A site that mixes acidic, small polar and aromatic side chains poses a problem of balance: a binder has to cover the nonpolar surface without stripping water from charged groups that it leaves unpaired. Here such a site was formed by helix, strand and loop segments of a DUF6878 domain-containing protein from Roseobacteraceae, and the binder was a nanobody (VHH) of 125 residues. All structures and effects described below came from computation, not from experiment.

The target sequence was: MELLAQLRALGISEVAVDYEGYGDSGSVEDVTVQPAEVNLPEPLVTEVGDFAWSLAYHHHPGFENNEGGYGTLSWDITADSITLDHADRYVECSHSYVEGL

The starting nanobody was: QVQLVESGGGLVQAGGSLRLACIASGRTSSIRATAWFRQAPGKEREFVAAIIRVGGFTYYGESVKGRFTISRDNAKNTVYLQMNRLKPEDTAVYFCAALTSFPIPPERPERYDFWGQGTQVTVSS

Backbone model:
């Protein structure tokens, strides 16, 4: 609620946050807003990032472990509607066998 | 630059309830997560609960899930731990901790920058 009100007061209609987790660690890769010319103050960049990461972690606990995962949180500030597009990484093995050498 | 003071500990009979408070002072705007940990004699420190400042997401240790509730009152810079249906195995010193760096995962005590002095909770059978 408090964060949403601050974003609305700045005239922001959309926020997108790219995040990534790997090796038991994580980061927010990018924070973008609409309209693009609005300059998001550093404290709000941090809060938006923490919000996005916390939401991703809430829905995918431990996604940052091993091969990790990544995603984008998209927040329609006007409608107060959030979508989370998340991907988990995994490893596949390709096997081969040769005889008669 | 952040000080934490716990209160609300004491002696309670099994099945009873207690509410702990963690009052923060100093640079409280730098806090990104607040958590409760506990340590019983001869045991390692155990994660109890955490609340993330932005969004208010909460996390609980398995042994307390469903019985304990963490909450925050921003106006008072206070985080509460409501402990219901207390058991003798909940007996421990309860510590409040604050994290000012990236707040996830919240259950690792080594990530917390500031700690209170702890408050004793004793549950009698």

Residues were numbered sequentially along each chain, not by an antibody scheme. At each step a script introduced one or more mutations into the working design, meaning the best nanobody so far, and the variant replaced it only if it was predicted to bind better. The starting nanobody could not be placed reliably on the target.

Step 1 changed Val54 to Phe and Tyr59 to Phe, both in the nanobody's CDR2 loop. Predicted affinity diminished relative to the working design. One mutation enlarged a small branched side chain into a ring, and the other removed a ring hydroxyl. Neither design had a dependable binding geometry, so the loss could not be traced to a contact.

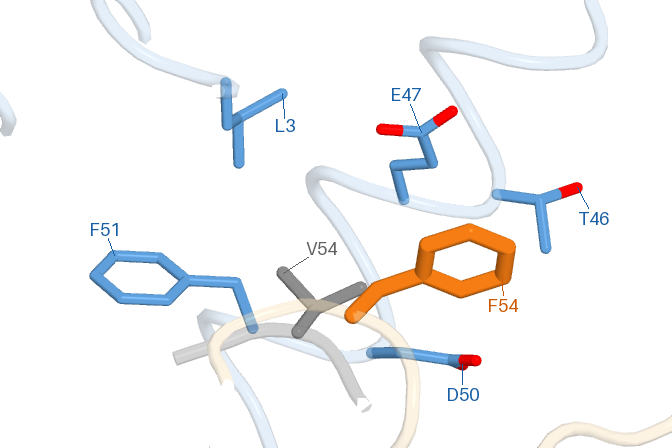
Val54 to Phe is shown with target Leu3, Glu47, Asp50 and Phe51, with the old side chain in gray, the new one in orange and target residues in blue. In every panel, a dashed line is a polar contact in that particular model; the text follows the consensus of the predictions, so the two can differ.

Step 2 combined Phe57 to Asn in CDR2 with Pro103 to Phe in CDR3. The computed effect on binding was a reduction. CDR2 gave up an aromatic ring for a small amide, while CDR3 gained a ring and lost the backbone restraint of a proline. The placement stayed uncertain, and the two effects could not be separated.

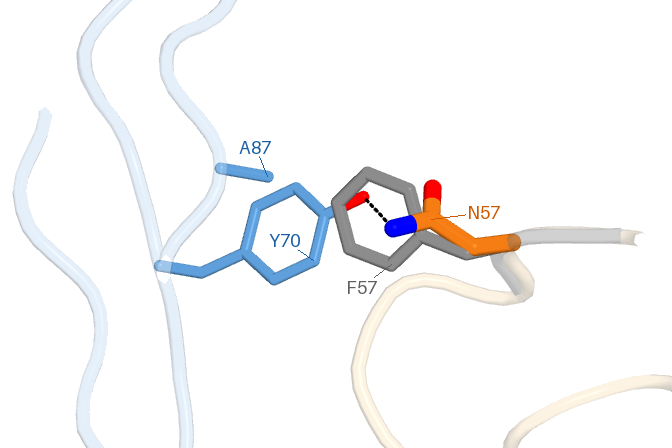
Phe57 to Asn is shown with target Tyr70 and Ala87, with the old binder superimposed on the new pose.

Step 3, Val54 to Tyr in CDR2, was predicted to be a setback. As in step 1, an aromatic residue replaced the valine, this time with no accompanying mutation. A large ring may have suited the position poorly, although no reliable structure showed why.

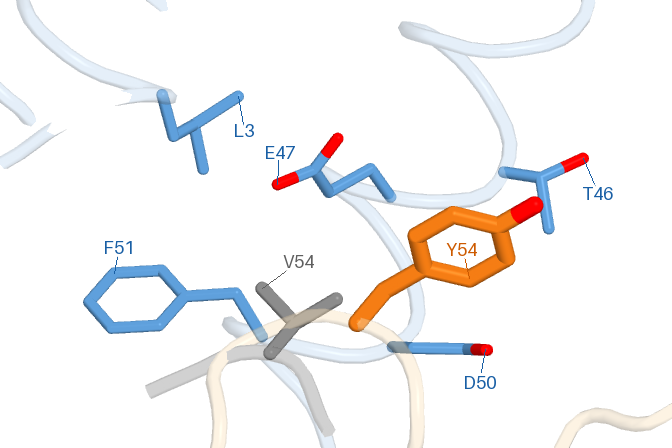
Val54 to Tyr is shown with target Leu3, Glu47, Asp50 and Phe51.

In step 4, introducing Arg32 to Phe in CDR1, Arg53 to Lys in CDR2 and Thr100 to Asp in CDR3 lowered the predicted affinity. Together these removed a positive charge and added a negative one. That shift could be unfavorable against an acidic target, but the inference rested on sequence alone because the pose remained unsettled.

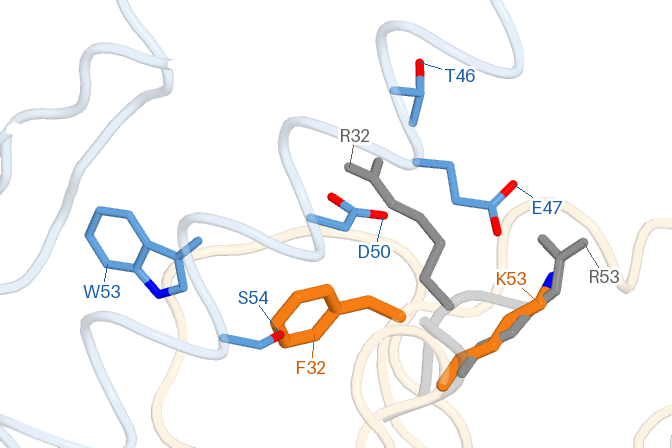
Arg32 to Phe and Arg53 to Lys are shown with target Glu47, Asp50, Trp53 and Ser54.

Step 5 changed Arg32 to Met, Arg53 to Tyr and Arg108 to His, and modelled affinity fell below that of the working design. Each CDR lost an arginine to a largely uncharged residue. Weaker attraction to the target's carboxylates was again plausible, though no individual mutation could be held responsible.

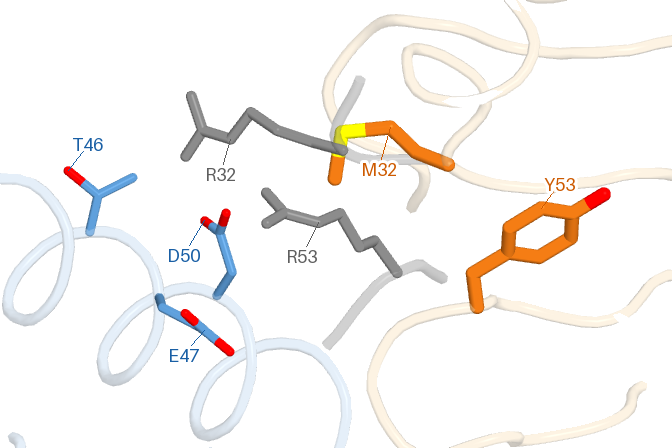
Arg32 to Met and Arg53 to Tyr are shown with target Thr46, Glu47 and Asp50.

In step 6, the predicted effect of Gly55 to Gln in CDR2 was a reduction in binding. Glycine allows backbone turns that other residues adopt only with strain, so glutamine may have disturbed the loop. There were no trustworthy contacts against which to check this.

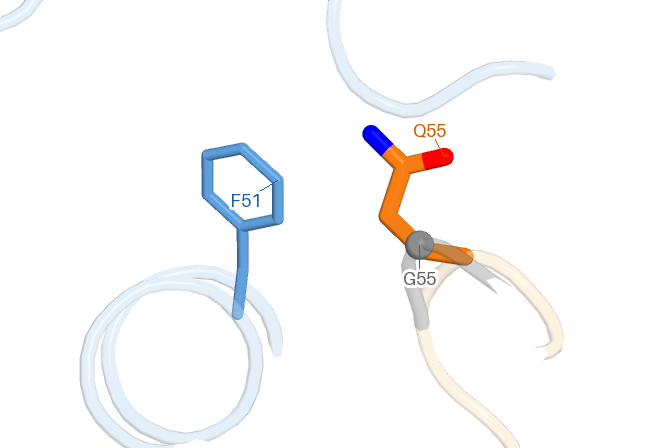
Gly55 to Gln is shown with target Phe51.

Step 7, Pro106 to Leu in CDR3, was computed to be a setback. Leucine offered more nonpolar surface but released a backbone that proline had restrained. The added flexibility may have been costly, although the complex was too poorly defined to tell.

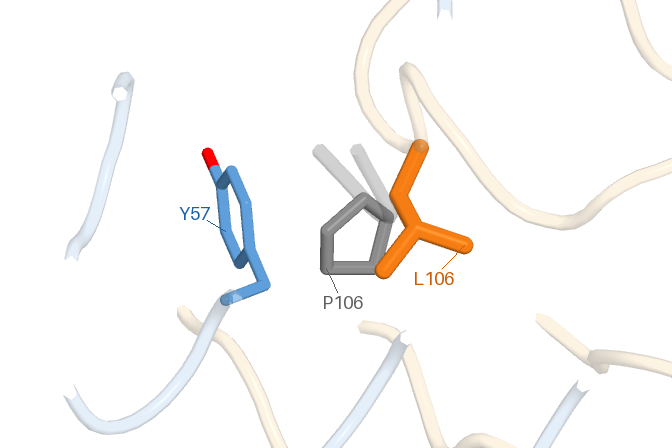
Pro106 to Leu is shown with target Tyr57.

In step 8, introducing Arg32 to Gln into CDR1 lowered the expected affinity. Glutamine kept a polar side chain able to form hydrogen bonds, but it was shorter and uncharged. This mutation isolated a position also altered in steps 4 and 5, and it suggested that the charge or reach of arginine mattered there, even without a settled pose.

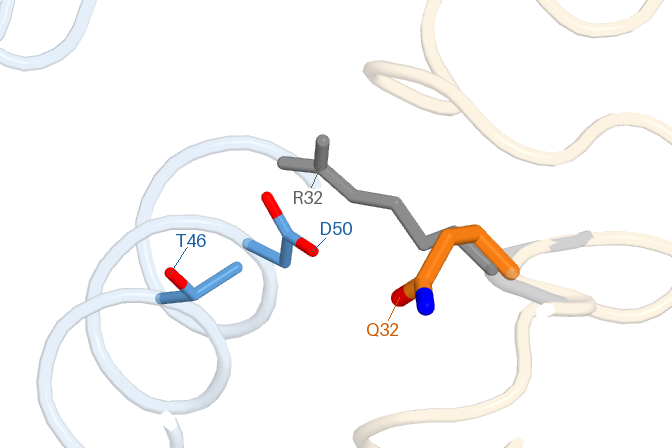
Arg32 to Gln is shown with target Thr46 and Asp50.

Step 9 changed Phe57 to Ile in CDR2, along with Pro103 to His and Ile104 to Met in CDR3. Predicted affinity diminished. CDR2 lost a flat aromatic face, and adjacent CDR3 positions became more flexible. The uncertain placement left open which of these mattered.

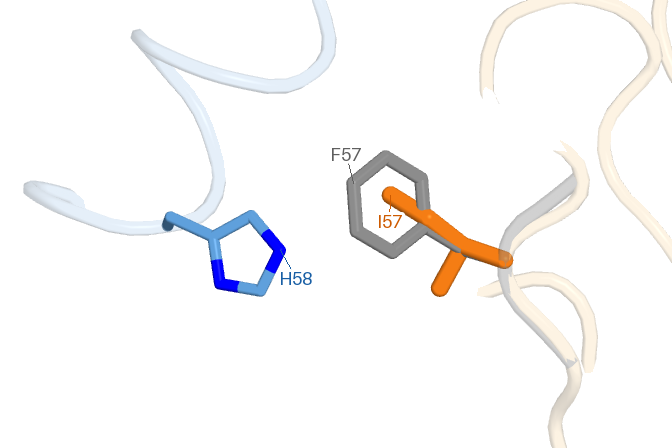
Phe57 to Ile is shown with target His58, with the old binder overlaid on the new pose.

In step 10, the computed effect of Val54 to Asn in CDR2 was a reduction in binding. Asparagine is close to valine in size but polar. Contacts again offered no explanation, but this result and the aromatic replacements together suggested a preference for a compact nonpolar side chain.

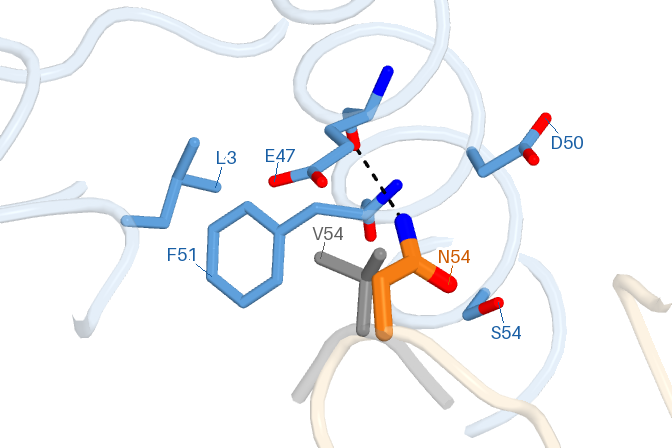
Val54 to Asn is shown with target Glu47, Asp50, Phe51 and Ser54.

Step 11, comprising Phe57 to Ala, Phe102 to Tyr and Pro103 to Ser, was a predicted setback. It cut a CDR2 ring back to a methyl group and added hydroxyls to a nonpolar stretch of CDR3. No defined interface emerged to account for the loss, and the starting nanobody remained the working design.

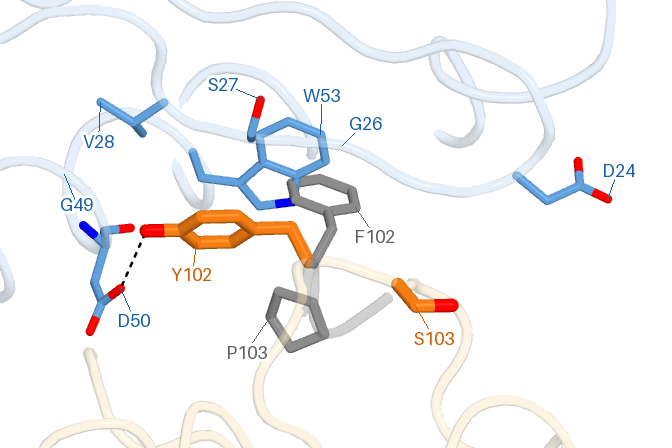
Phe102 to Tyr and Pro103 to Ser are shown with target Gly26, Ser27, Val28 and Trp53, with the old binder superimposed on the new pose.

In step 12, introducing Ile52 to Asn and Arg53 to Lys into CDR2 raised the predicted affinity, and both were carried forward. The nanobody now took up a well-defined position, in which its Asn52 formed a hydrogen bond to target Ser54 and its Lys53 grazed target Glu47. The amide offered the serine hydroxyl a partner that isoleucine could not, while lysine preserved the positive charge in a smaller group. Either might have helped to settle the loop, and neither was tested alone.

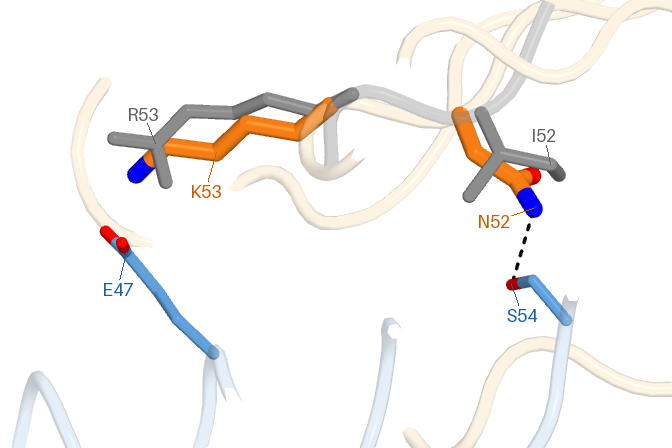
Ile52 to Asn and Arg53 to Lys are shown with target Glu47 and Ser54.

Step 13 changed Ser29 to Asp in CDR1 and Arg108 to Tyr in CDR3. Modelled affinity improved over the working design, and both mutations were kept. Position 29 made no persistent contact with the target before or after. Binder Arg108 had lain against target Asp24 and formed a salt bridge with it, whereas Tyr108 only brushed that residue. The contacts therefore did not explain the gain, but they showed that this salt bridge could be given up.

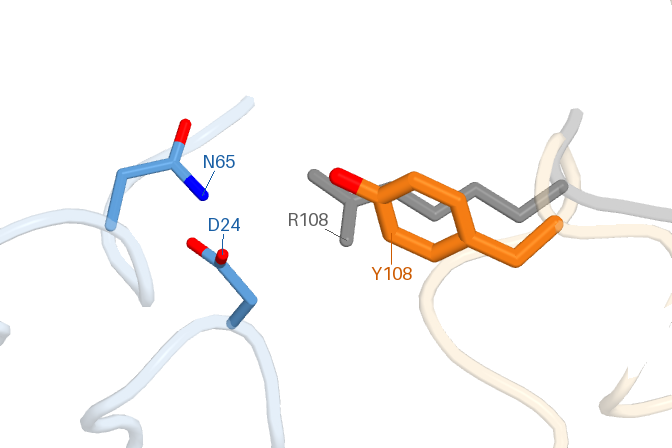
Arg108 to Tyr is shown with target Asp24 and Asn65.

In step 14, the predicted effect of Pro105 to Ile in CDR3 was a large improvement in binding, and the variant became the working design. The proline had made only glancing contact with target Asp24, Tyr57 and Glu64, while the isoleucine packed against Tyr57 and Glu64. Its neighbors adjusted as well: binder Pro103 left target Asp50 for Ser25 and Trp53, and binder Ile104 came to rest on Asp50. Because the mutation was made alone, the gain belonged to it. The branched side chain probably reached surface that the proline ring could not, and the freed backbone may have let the adjoining residues fit more closely.

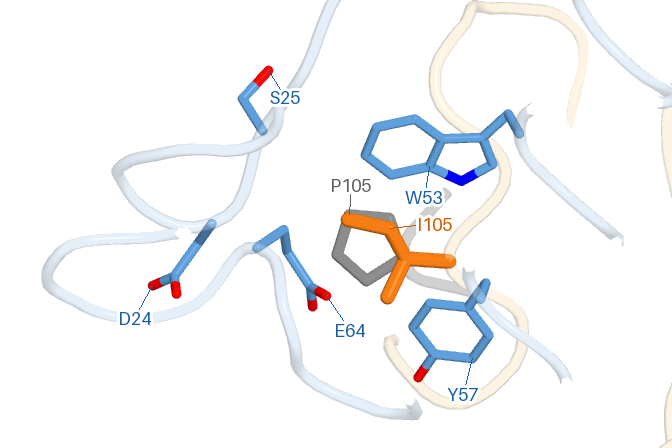
Pro105 to Ile is shown with target Asp24, Ser25, Trp53, Tyr57 and Glu64.

Step 15 combined Asn52 to Ile in CDR2 with Thr100 to Val and Arg111 to Tyr in CDR3. The set was predicted to be an improvement and was carried forward. Binder Tyr111 formed a hydrogen bond to the backbone of target Asp24, where the arginine had made no lasting contact, and position 100 had none in either form. Restoring Ile52 gave up the hydrogen bond to target Ser54 and left only a light touch, so that bond was not essential at this stage.

Elsewhere, binder Tyr59 gained a hydrogen bond to target His58 and binder Ile104 gained packing against target Trp53, while binder Phe57 lost its packing on target Phe51. The new interactions may have outweighed those lost, but the credit could not be divided among the mutations.

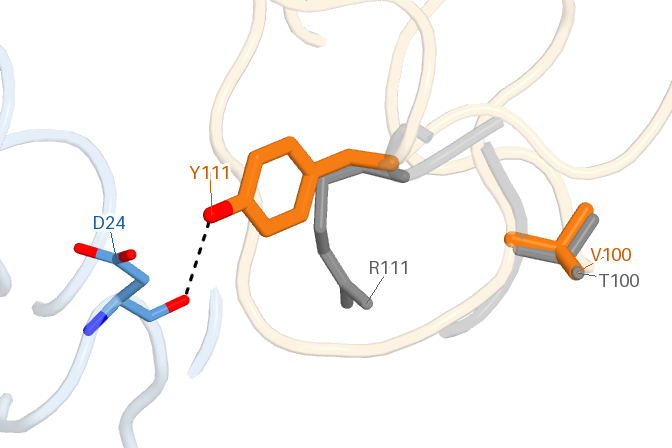
Arg111 to Tyr and Thr100 to Val are shown with target Asp24.

In step 16, introducing Arg32 to Ile in CDR1 and Phe102 to Leu in CDR3 sharply lowered the predicted affinity, and the variant was discarded. Ile32 still lay against target Asp50 but could not reproduce the arginine's salt bridge. Binder Phe102 had covered target Gly26, Ser27, Val28 and Trp53, whereas leucine reached only Val28 and Trp53. Binder Pro103 picked up the contact with Gly26, but binder Val54 and Ile104 lost their packing on Asp50, and Tyr59 lost its bond to target His58. The missing charge was a plausible cause, consistent with step 8, as was the loss of a flat ring along the target strand.

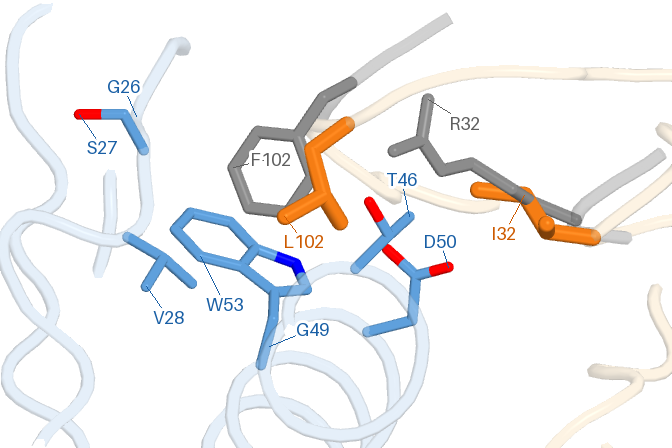
Phe102 to Leu and Arg32 to Ile are shown with target Gly26, Ser27, Val28, Asp50 and Trp53.

Step 17 changed Tyr59 to Phe in CDR2, with Ile104 to Glu and Tyr108 to His in CDR3. Expected affinity diminished greatly, and the working design was retained. The variant could no longer be placed reliably, so only the former contacts could be examined. Binder Ile104 had packed against target Asp50 and Trp53, and a glutamate there would have brought a negative charge beside another carboxylate, probably at considerable cost. Phe59 also lacked the hydroxyl available to bond with target His58, while Tyr108 had only skimmed target Tyr57. The glutamate was thus a reasonable suspect, though it was not tested alone.

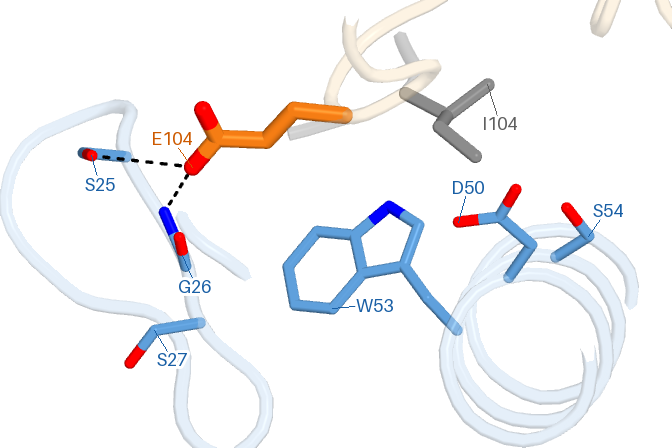
Ile104 to Glu is shown with target Ser25, Asp50, Trp53 and Ser54.

In step 18, the computed effect of Phe57 to Leu in CDR2 and Ile104 to Val in CDR3 was a reduction in binding, and neither was kept. Binder Phe57 had spanned target Ser54, Leu55 and His58, but leucine fell short of Leu55. Val104 preserved the backbone hydrogen bond to target Trp53 while losing the isoleucine's packing against Asp50 and Trp53. Binder Pro103 gained contact with target Gly26, and the bond from binder Tyr59 to target His58 disappeared. Both replacements were nonpolar but smaller, which suggested that hydrophobic character was insufficient without the bulk to reach the helix.

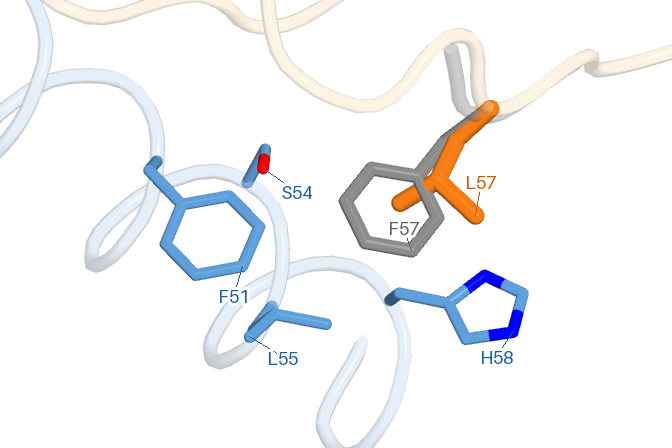
Phe57 to Leu is shown with target Phe51, Ser54, Leu55 and His58.

Step 19, comprising Phe57 to Tyr and Tyr59 to His in CDR2 and Phe102 to Thr in CDR3, was predicted to be a major setback and was not adopted. The binder's new Tyr57 kept the contacts with target Ser54, Leu55 and His58. Its His59 still rested on target Tyr57 but made no hydrogen bond to His58. Thr102 lost the phenylalanine's whole footprint on the strand and on target Trp53, and merely grazed Asp50.

The surrounding interface shifted too. Binder Pro103 and Ile104 lost their packing on target Trp53, as did binder Arg32 on target Asp50. New contacts from binder Ile105 to target Ser25 and Trp53, and from binder Tyr108 to target Asp24, did not compensate. The pattern pointed toward the missing ring at position 102, although the CDR2 mutations may have contributed.

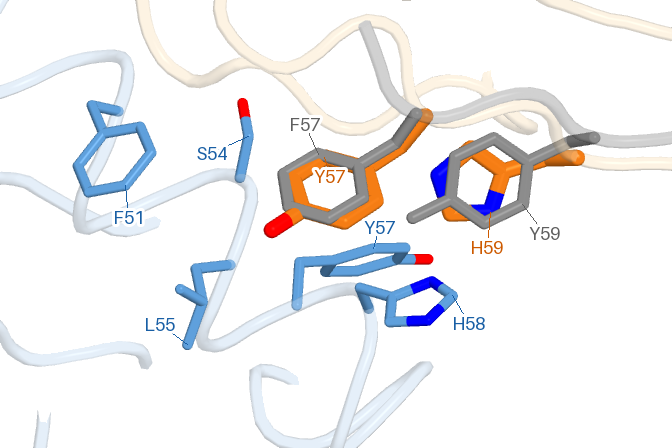
Phe57 to Tyr and Tyr59 to His are shown with target Ser54, Leu55, Tyr57 and His58.

The best design overall was the one obtained in step 15. It had a confidently modelled interface and was predicted to bind far better than the starting nanobody. It carried Ser29 to Asp, Arg53 to Lys, Thr100 to Val, Pro105 to Ile, Arg108 to Tyr and Arg111 to Tyr, with position 52 returned to its original isoleucine.

Its sequence was: QVQLVESGGGLVQAGGSLRLACIASGRTDSIRATAWFRQAPGKEREFVAAIIKVGGFTYYGESVKGRFTISRDNAKNTVYLQMNRLKPEDTAVYFCAALVSFPIIPEYPEYYDFWGQGTQVTVSS

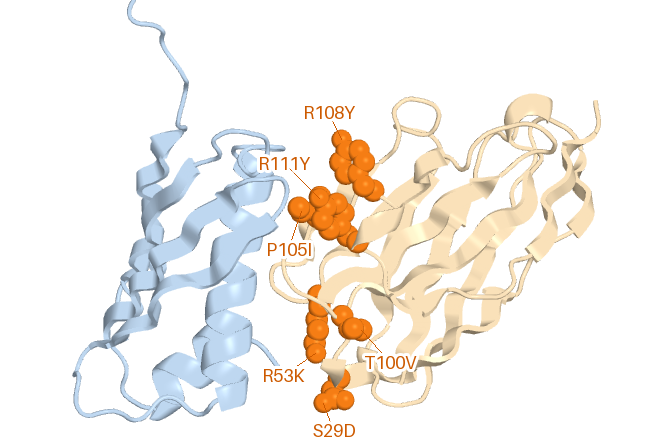
The whole final complex is shown with the target in pale blue, the binder in pale orange and the side chains that differ from the start as orange spheres.

Taken together, the predictions favored a nonpolar CDR3 segment laid over target Trp53 and Tyr57 and the nearby strand. This called for a broad aromatic side chain at binder position 102, covering target Gly26 to Val28 and Trp53, and for isoleucine-sized aliphatic side chains at 104 and 105. Ile105, against target Tyr57 and Glu64, was the only gain established by a single mutation. Binder Pro103 and Pro106 added packing, so the benefit of replacing proline at 105 did not appear to extend along the loop. In CDR2, the preferred residues were a compact valine at 54, against target Glu47, Asp50 and Phe51, and an aromatic ring at 57, across target Ser54, Leu55 and His58.

Around this core, the predictions favored specific polar pairings: binder Arg32 with target Asp50, binder Tyr59 with target His58, binder Glu107 with target Tyr57, and binder Tyr111 with the backbone of target Asp24. Positive charge appeared useful at position 32, whereas the arginines at 108 and 111 were dispensable. The predictions disfavored an uncharged residue at 32, an aromatic or polar one at 54, glutamine at 55 and leucine at 106. On the less direct evidence of combined mutations, they also disfavored smaller side chains at 57, 102 and 104, loss of the hydroxyl at 59, and an acidic residue at 104 beside target Asp50.